# Designing an antibody against chloroplast 30S ribosomal protein 3

The starting design is an antibody Fv, a pair of heavy-chain and light-chain variable domains, set against chloroplast 30S ribosomal protein 3 from Cyanidiaceae.

Target sequence: MKLKLKTVSSAHLLAIAVDQMLTATVFMPVTCYYFWPRTDAWNLLKTELESKVWIPISQRKQLLDEATHVINHWQNHAFLLVITGFLCYSS

Starting design: VH: QVQLVQSGAEMKKPGASVKVSCKASGYTFTKHRIHWVRQAPGQGLEWMGWIIPADGEANYAQKFQDWVTMTRDTSINTAYMELRLRSDDTAVYYCARRGHHEGGYGFDDWGQGTLVTVSS VL: DIQMTQSPSFLSASVGDRVTITCRASQGISDQLAWYQQKPGKAPKLLIYAADKLQRGVPSRFGGSGSGTEFTLTISSLQPEDFATYYCQQSLYFPFTFGPGTKVEIK

Here is the predicted structure of the unmutated complex.
């Protein structure tokens, strides 16, 4: 199972979500988009991922670490961020 | 080398406005947010908000939303914070920036601070 | 808003002592905690970022630890220049919030 952090950003808003990659071009939403700084996006994403017991703890931690990195990168820079995805495998 | 140089101390009466400046050098001004933080005498630090210099839009902590205006002039690499003063707004006002290199995740560059004293 | 608390509020110590300051967040902030040192009349100086990463130019006697809601700053052998006020600050949630500070004075 391949889970991917999905981000969309502008200088004013960062949106984060998790998708499942079914194929190289087909994605299925796992979570809603959460918007930083308008909401507590990191905590909302964490809570939704925790509610999905089929997600291994190691993959959840990896996805949340990447979300933290994306939030920090966005905070440190004031220009458009490119959509970033990370592959997490259930072993 | 990043530098943030602020305007000098101000003494004002309640109801007056103050506009504090923060001149940036040593980096590309439009690529990084400028944050404002205040500190009342003998008190802790309080984050006020940031401005995005590229388009001049700001995000404020809710507490300051109605009293503070953050602006900038990109031709002189300067950010401004304007506050309509009340008697309890005496404080040192700092501008600050988050790291653009190895630090990354904290305010590693600060202005020297601007004391604004409000007395009736 | 995330409430940040620090303990102790005030600390009296001698040169050479090991000093530990605790910071607590009202909800989990991952490792997104910074520590600042502030001397009277000066701007804060960044010591630690991401809970445990030492800022460039900061002496190795400073260390940070913690994750989630509980964090510590440790000074392994207090020096005369370390008498200051120390603040924690979270940056995972908007608005950013600081702890109330811990003043470290000479005993």
């Amino acid at each position: 199972m391949k889970l991917k952090l999905k981000t969309v950003s502008s200088a004013h808003l960062l949106a984060i979500a998790v998708d499942q990659m079914l194929t190289a071009t087909v994605f299925m939403p796992v979570t809603c988009y959460y918007f930083w700084p308008r909401t507590d996006a990191w905590n909302l994403l964490k809570t939704e991922l925790e509610s999905k017991v089929w997600i291994p703890i190691s993959q959840r931690k990896q996805l949340l670490d990447e979300a933290t990195h994306v939030i920090n990168h966005w905070q440190n820079h004031a220009f458009l961020l490119v959509i970033t995805g990370f592959l997490c495998y259930s072993s | 080398q990043v530098q943030l140089v602020q305007s000098g101390a101000e003494m004002k009466k309640p109801g007056a406005s103050v506009k504090v400046s923060c001149k940036a050098s040593g980096y590309t001004f439009t690529k990084h947010r400028i944050h404002w933080v205040r500190q009342a005498p003998g008190q802790g630090l309080e984050w006020m908000g940031w401005i995005i210099p590229a388009d001049g839009e700001a995000n404020y902590a809710q507490k300051f939303q109605d009293w503070v205006t953050m602006t900038r002039d990109t031709s002189i690499n300067t950010a401004y914070m304007e506050l309509r003063l009340r008697s309890d707004d005496t404080a040192v006002y700092y501008c600050a920036r988050r790291g653009h290199h190895e630090g990354g995740y904290g305010f590693d560059d600060w202005g020297q601070g601007t004391l604004v004293t409000v007395s009736s | 808003d995330i409430q940040m608390t620090q303990s102790p509020s005030f600390l009296s110590a001698s040169v050479g002592d090991r000093v530990t300051i605790t910071c607590r967040a009202s909800q989990g902030i991952s490792d997104q905690l910074a520590w600042y040192q502030q001397k009277p009349g000066k701007a804060p100086k960044l010591l630690i970022y991401a809970a445990d990463k030492l800022q460039r130019g900061v002496p190795s006697r400073f260390g940070g630890s913690g994750s989630g809601t509980e964090f510590t700053l440790t000074i392994s052998s207090l020096q005369p220049e370390d008498f200051a006020t120390y603040y924690c600050q979270q940056s995972l949630y908007f608005p950013f919030t600081f702890g109330p500070g811990t003043k470290v004075e000479i005993k």

Residues are numbered sequentially along each chain, without an antibody numbering scheme. All structures and binding effects here are computed, not measured.

The heavy chain meets the target's helical stretch from Asn72 to Asn76 and the loops holding Ala11, His12 and Ala78. The light chain reaches the same helix and lies across target Trp36 to Asn43. Each variant is compared with the baseline, the best design so far.

## 1. Heavy-chain G99S, light-chain Y93N and F94L

Heavy-chain Gly99 grazes target Asn76. In CDR-L3, Tyr93 rests against target Asp40 and Asn43, and Phe94 against Pro37. Where does this variant stand relative to the baseline?

Prediction: About level, so the starting design stays.

Ser99 finds no lasting partner. Light-chain Asn93 keeps target Asp40 and hydrogen-bonds to Trp36, while Leu94 still covers Pro37. Leucine plausibly preserves the nonpolar contact that phenylalanine provides.

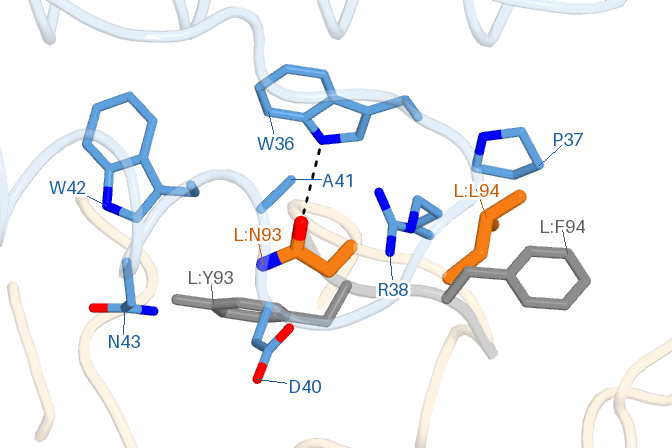
Light-chain Y93N and F94L near target Trp36, Pro37, Asp40 and Asn43, with old side chains gray, new ones orange and target residues blue. The close-ups each come from a single predicted structure, whose polar contacts are dashed; some don't hold up in repeat predictions, and the text doesn't count them.

## 2. Heavy-chain I52N and G99L

Ile52, in CDR-H2, lies against target Ala11 and His12, while Gly99 only skims Asn76. Do these substitutions make the binder less effective?

Prediction: Yes, far less effective.

The variant has no reliable placement on the target. Asparagine removes a nonpolar contact and leucine may crowd CDR-H3, but their effects cannot be separated.

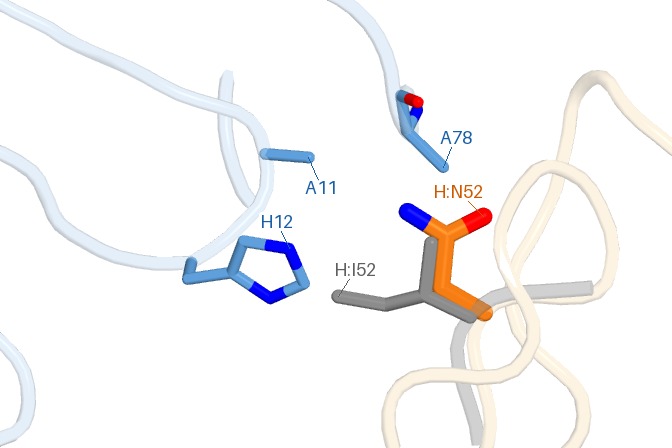
Heavy-chain I52N, laid onto the baseline pose, near target Ala11, His12 and Ala78.

## 3. Heavy-chain R33Y and light-chain F94M

Arg33, in CDR-H1, hydrogen-bonds to the backbone of target Ala11, Trp74, Gln75 and His77. Light-chain Phe94 covers target Pro37. How would you describe the impact on binding?

Prediction: Negative, most likely.

The binding arrangement becomes uncertain. Arginine can donate hydrogen bonds to several backbone carbonyls at a helix end, which tyrosine's hydroxyl cannot match. That is a likely cost, although Met94 may contribute.

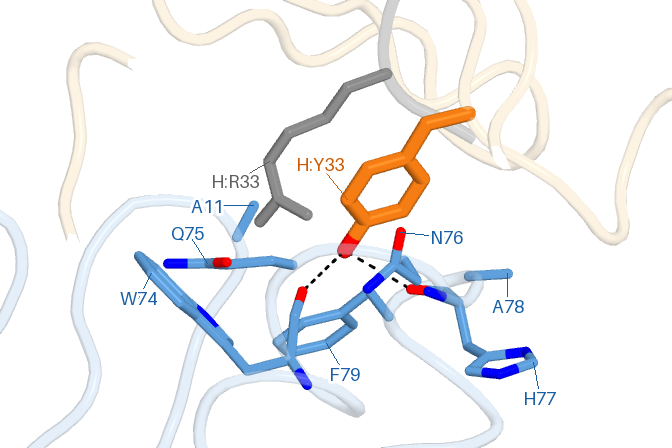
Heavy-chain R33Y near target Ala11 and Trp74 through Phe79.

## 4. Heavy-chain I52L and Y105R, light-chain Q27M

Heavy-chain Ile52 contacts target Ala11 and His12, and Tyr105, in CDR-H3, leans on Asn72. Light-chain Gln27 brushes target Asp40 and Asn43. Can these substitutions be regarded as beneficial?

Prediction: No, they are detrimental.

Leu52 shifts to target Ala78, Arg105 only grazes Asn76, and Met27 remains peripheral. Heavy-chain Lys31 also loses target Ala78 and Phe79. Giving up these contacts and the one with Asn72 may outweigh the new packing.

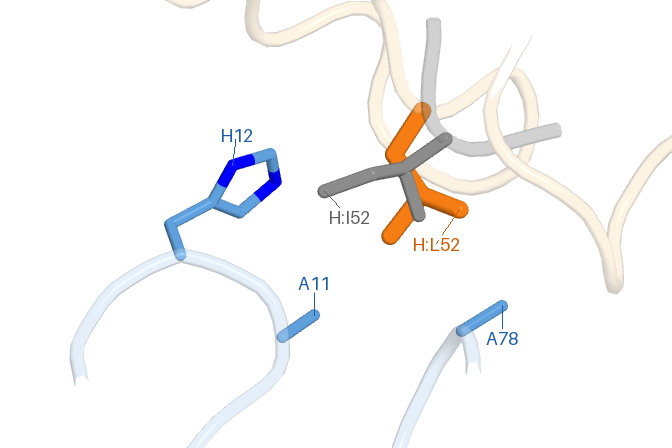
Heavy-chain I52L near target Ala11, His12 and Ala78.

## 5. Heavy-chain R33F and G104L

Arg33 bonds to the target backbone around the helix end, and the backbone of Gly104 bonds to target Asn76. Where does this variant stand against the baseline?

Prediction: Far behind.

No dependable pose emerges. Phenylalanine's ring cannot replace arginine's hydrogen bonds, and leucine may obstruct the close approach that glycine allows. Either could explain the loss.

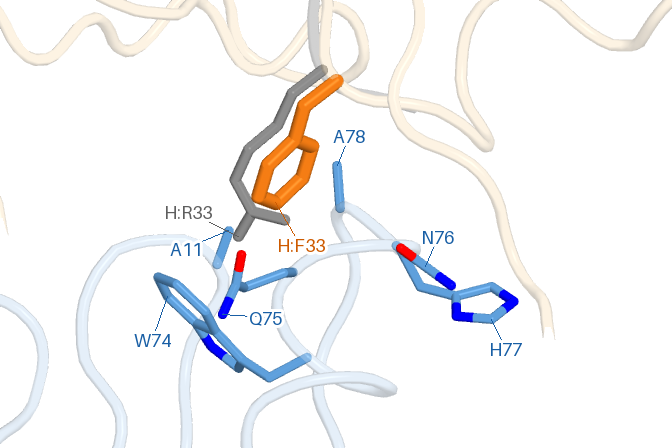
Heavy-chain R33F, laid onto the baseline pose, near target Ala11 and Trp74 through Ala78.

## 6. Heavy-chain Y105E

Tyr105 rests against target Asn72 without a hydrogen bond. Does Y105E make the binder less effective?

Prediction: No, more effective. This variant becomes the baseline.

Glu105 keeps the contact and adds a hydrogen bond to Asn72, whose amide is a natural donor for a carboxylate. This may explain the gain, which comes despite light-chain Leu92 losing its backbone bond to target Trp36.

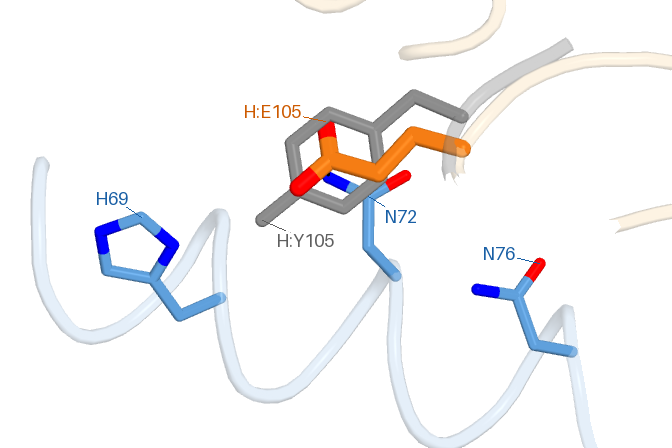
Heavy-chain Y105E near target His69, Asn72 and Asn76.

## 7. Heavy-chain I52L and N59R, light-chain Y93L

Heavy-chain Ile52 sits against target Ala11 and His12, and Asn59 skims Pro37. Light-chain Tyr93 now lies on target Trp42 and Asn43. What is the impact on binding?

Prediction: Strongly negative, most likely.

The complex cannot be modelled with confidence. Reshaped nonpolar contacts or the long, charged Arg59 could be responsible. I52L recurs from variant 4, but again with other substitutions.

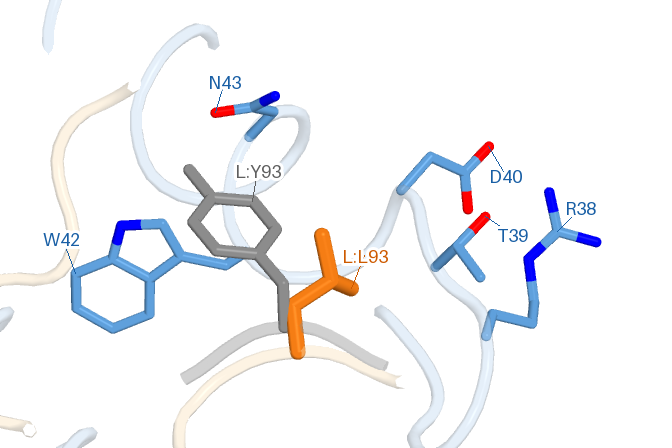
Light-chain Y93L, laid onto the baseline pose, near target Asp40, Trp42 and Asn43.

## 8. Heavy-chain G104L and light-chain L92K

Heavy-chain Gly104 bonds through its backbone to target Asn76, and light-chain Leu92 nestles against target Trp42. Is this pair beneficial for engaging the target?

Prediction: No, it is highly detrimental.

There is no trustworthy pose to inspect. Lys92 puts a charge where a nonpolar side chain meets tryptophan. G104L also appears in variant 5, which strengthens the suspicion that this position needs glycine.

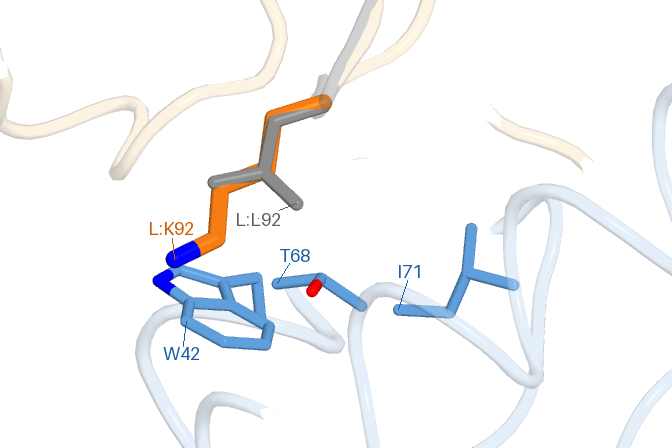
Light-chain L92K, laid onto the baseline pose, near target Trp42, Thr68 and Ile71.

## 9. Heavy-chain N59G and light-chain Q32M

Heavy-chain Asn59 lightly contacts target Pro37. Gln32, in CDR-L1, touches target Thr68 and hydrogen-bonds to Asn72. How does this variant compare with the baseline?

Prediction: It falls far behind.

Gly59 has no stable contact, and Met32 touches Thr68 and Asn72 without the hydrogen bond. Heavy-chain Lys31 and His32 also lose contacts with target Asn76, Ala78 and Phe79. Methionine may suit this polar patch poorly, while glycine may loosen the heavy chain.

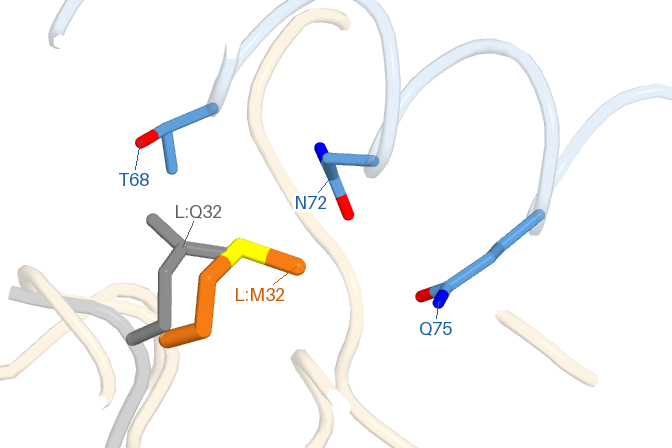
Light-chain Q32M near target Thr68, Asn72 and Gln75.

## 10. Heavy-chain H32L, R98F and E105P

His32 bonds to the backbone of target Asn76, Arg98 to target Asn72, Gln75 and Asn76, and Glu105 to Asn72. Do these substitutions leave the binder less effective?

Prediction: Yes, much less effective.

No convincing placement is found. Each replacement removes side-chain hydrogen bonding from an amide-rich surface, and proline may also distort CDR-H3. The combined loss is the likely cause.

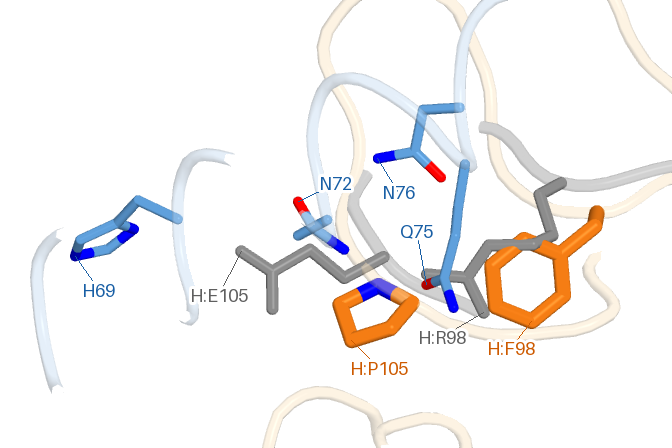
Heavy-chain R98F and E105P near target His69, Asn72, Gln75 and Asn76.

## 11. Heavy-chain K31E and E57Y

Lys31 shares a backbone hydrogen bond with target Ala78 and touches Phe79. Glu57, in CDR-H2, rests on target His12. How would you describe their impact?

Prediction: Positive, most likely. Both are carried forward with Y105E.

Glu31 and Tyr57 keep the same partners, so the contacts do not explain the gain. Tyrosine may offer histidine a broader surface, or the altered charges may help.

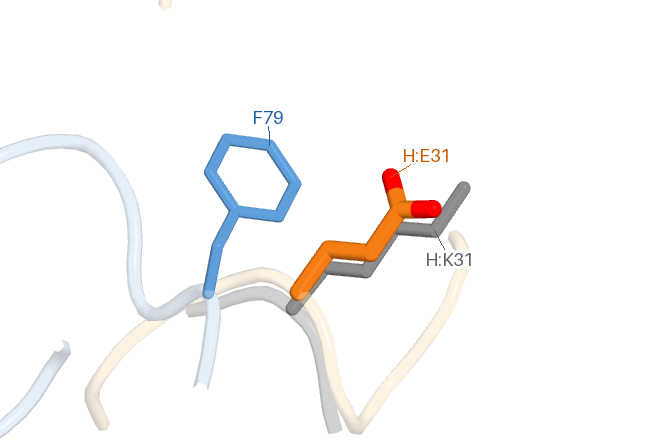
Heavy-chain K31E near target Phe79.

## 12. Light-chain F94N

Phe94 lays its ring against target Pro37. Can F94N be regarded as beneficial?

Prediction: No, it is detrimental.

Asn94 touches Pro37 and Thr39 and hydrogen-bonds to the Pro37 backbone. These extra contacts apparently do not repay the loss of nonpolar surface against proline, an inference consistent with leucine being tolerated in variant 1.

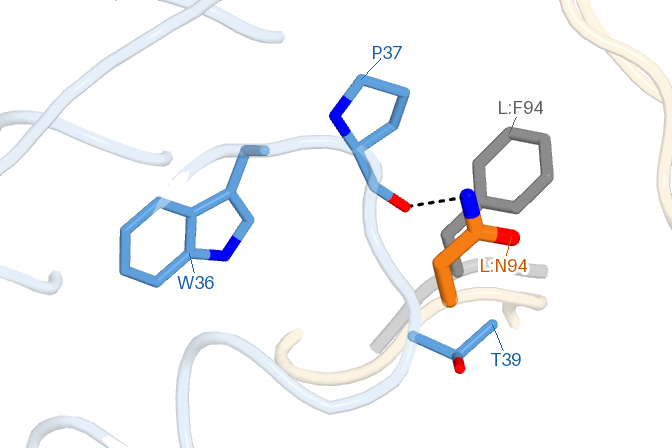
Light-chain F94N near target Trp36, Pro37 and Thr39.

## 13. Light-chain F94Y

Phe94 still has target Pro37 as its partner. Where does the F94Y variant stand relative to the baseline?

Prediction: Behind it.

Tyr94 keeps Pro37 and also reaches target Trp36, but makes no hydrogen bond with the target. An unpaired hydroxyl may be costly here. Both polar replacements at this position are thus predicted to weaken binding.

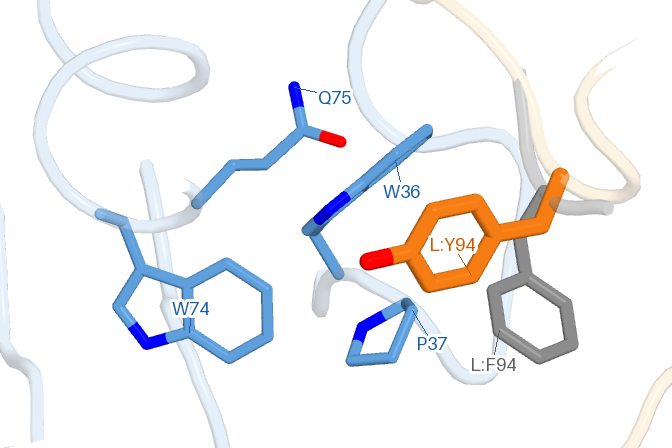
Light-chain F94Y near target Trp36, Pro37, Trp74 and Gln75.

## 14. Heavy-chain E105Y, light-chain Q32S and K53S

In the current baseline, heavy-chain Glu105 only grazes target Asn72, and light-chain Gln32 touches Thr68 without bonding to Asn72. Lys53, in CDR-L2, has no lasting target contact. Do these substitutions make the binder less effective?

Prediction: No, more effective. All three enter the baseline.

The restored Tyr105 hydrogen-bonds to target His69 and lies against Asn72 and His73. Ser32 bonds to Asn72, while Ser53 stays clear of the target. Heavy-chain Arg98 gains contacts with the helix, although CDR-H1 loses some hydrogen bonds.

The smaller Ser32 may let tyrosine settle differently than it does in the starting design. No substitution is isolated, but alongside variant 6 this suggests that the best residue at heavy-chain 105 depends on its surroundings.

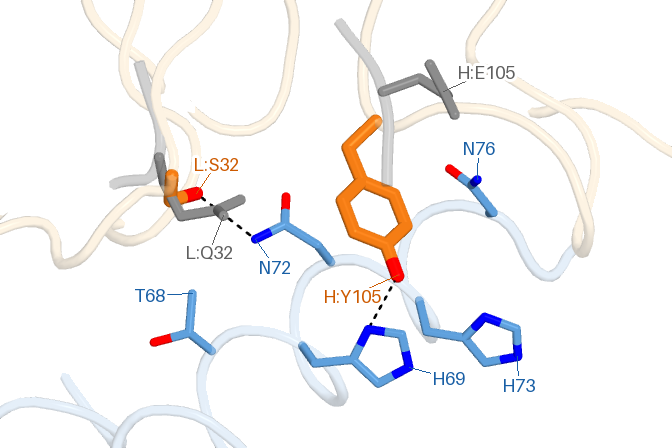
Heavy-chain E105Y and light-chain Q32S near target Thr68, His69, Asn72, His73 and Asn76.

## 15. Light-chain S32R

Ser32 hydrogen-bonds to target Asn72. What impact does S32R have on binding?

Prediction: Strongly negative, most likely.

This substitution alone leaves the pose uncertain. The site accommodates neutral glutamine and serine, so arginine's greater length or its charge probably fits poorly beside the helix.

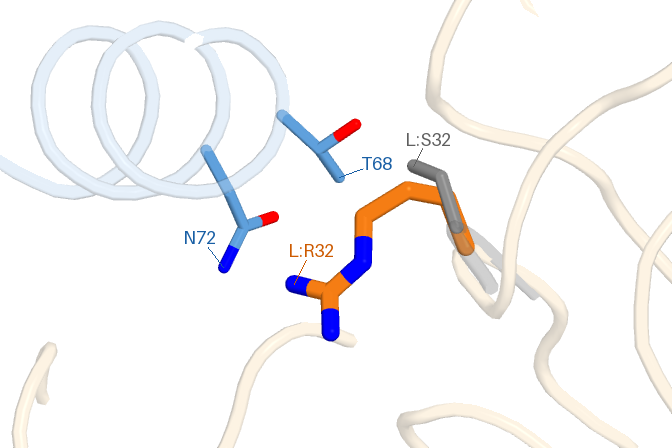
Light-chain S32R, laid onto the baseline pose, near target Thr68 and Asn72.

## 16. Heavy-chain Y105S and light-chain Y93N

Heavy-chain Tyr105 spans target His69, Asn72 and His73, while light-chain Tyr93 rests on target Asp40 and Asn43. Are these substitutions beneficial?

Prediction: No, they are highly detrimental.

Ser105 bonds to target Asn76 instead, and Asn93 keeps Asp40 and bonds to Asn43. Heavy-chain Arg98 loses its bonds to Asn72. Because Y93N is tolerated in variant 1, the short Ser105 is the likelier cause, although the backgrounds differ.

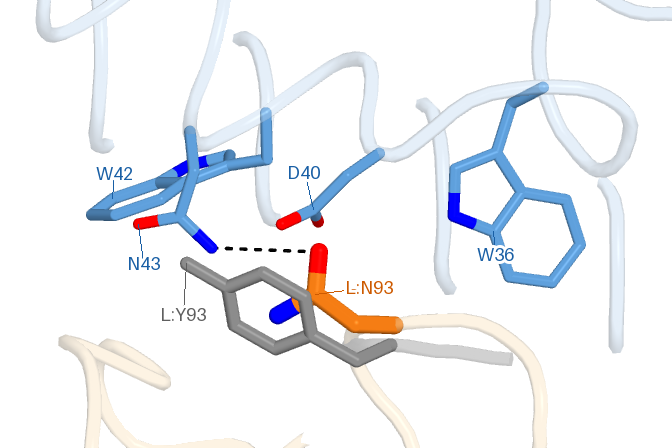
Light-chain Y93N near target Trp36, Asp40, Trp42 and Asn43.

## The best design and what the target wants

Variant 14 is the best overall, with a confidently modelled interface and far better predicted binding than the start. It carries heavy-chain K31E and E57Y and light-chain Q32S and K53S, with heavy-chain 105 back to tyrosine.

Final design: VH: QVQLVQSGAEMKKPGASVKVSCKASGYTFTEHRIHWVRQAPGQGLEWMGWIIPADGYANYAQKFQDWVTMTRDTSINTAYMELRLRSDDTAVYYCARRGHHEGGYGFDDWGQGTLVTVSS VL: DIQMTQSPSFLSASVGDRVTITCRASQGISDSLAWYQQKPGKAPKLLIYAADSLQRGVPSRFGGSGSGTEFTLTISSLQPEDFATYYCQQSLYFPFTFGPGTKVEIK

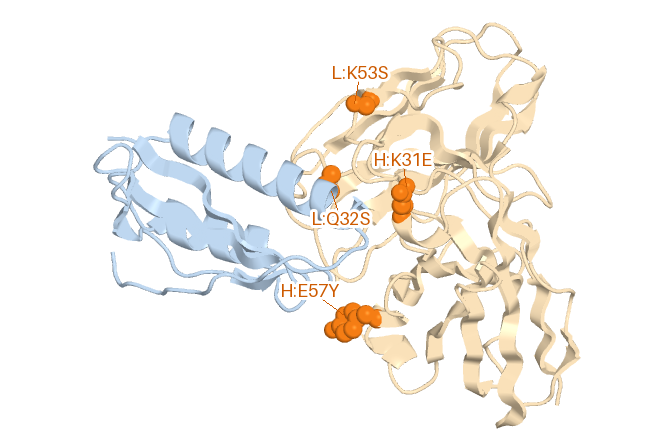
The final complex, with the target pale blue, the binder pale orange and side chains that differ from the start as orange spheres.

The predictions favor a hydrogen-bonding network around target Asn72 to His77. Heavy-chain Arg33 binds the backbone at the helix end, Arg98 binds Asn72, Gln75 and Asn76, and Gly104 brings its own backbone to Asn76. Beside them, small, neutral light-chain Ser32 works with heavy-chain Tyr105, which reaches along the helix to target His69.

Around this polar center, the predictions favor nonpolar and aromatic contacts. Light-chain Leu92 meets target Trp42, while light-chain Phe94 and Phe96 and heavy-chain Trp50 cover Trp36 and Pro37. Heavy-chain Ile52 and Tyr57 lie against target Ala78 and His12, respectively.

The clearest substitutions to avoid, each tested alone, are arginine at light-chain 32 and asparagine or tyrosine at light-chain 94. Evidence from combined substitutions also argues against aromatic replacements for heavy-chain Arg33 or Arg98, bulk at Gly104, serine at 105, and charge at light-chain 92.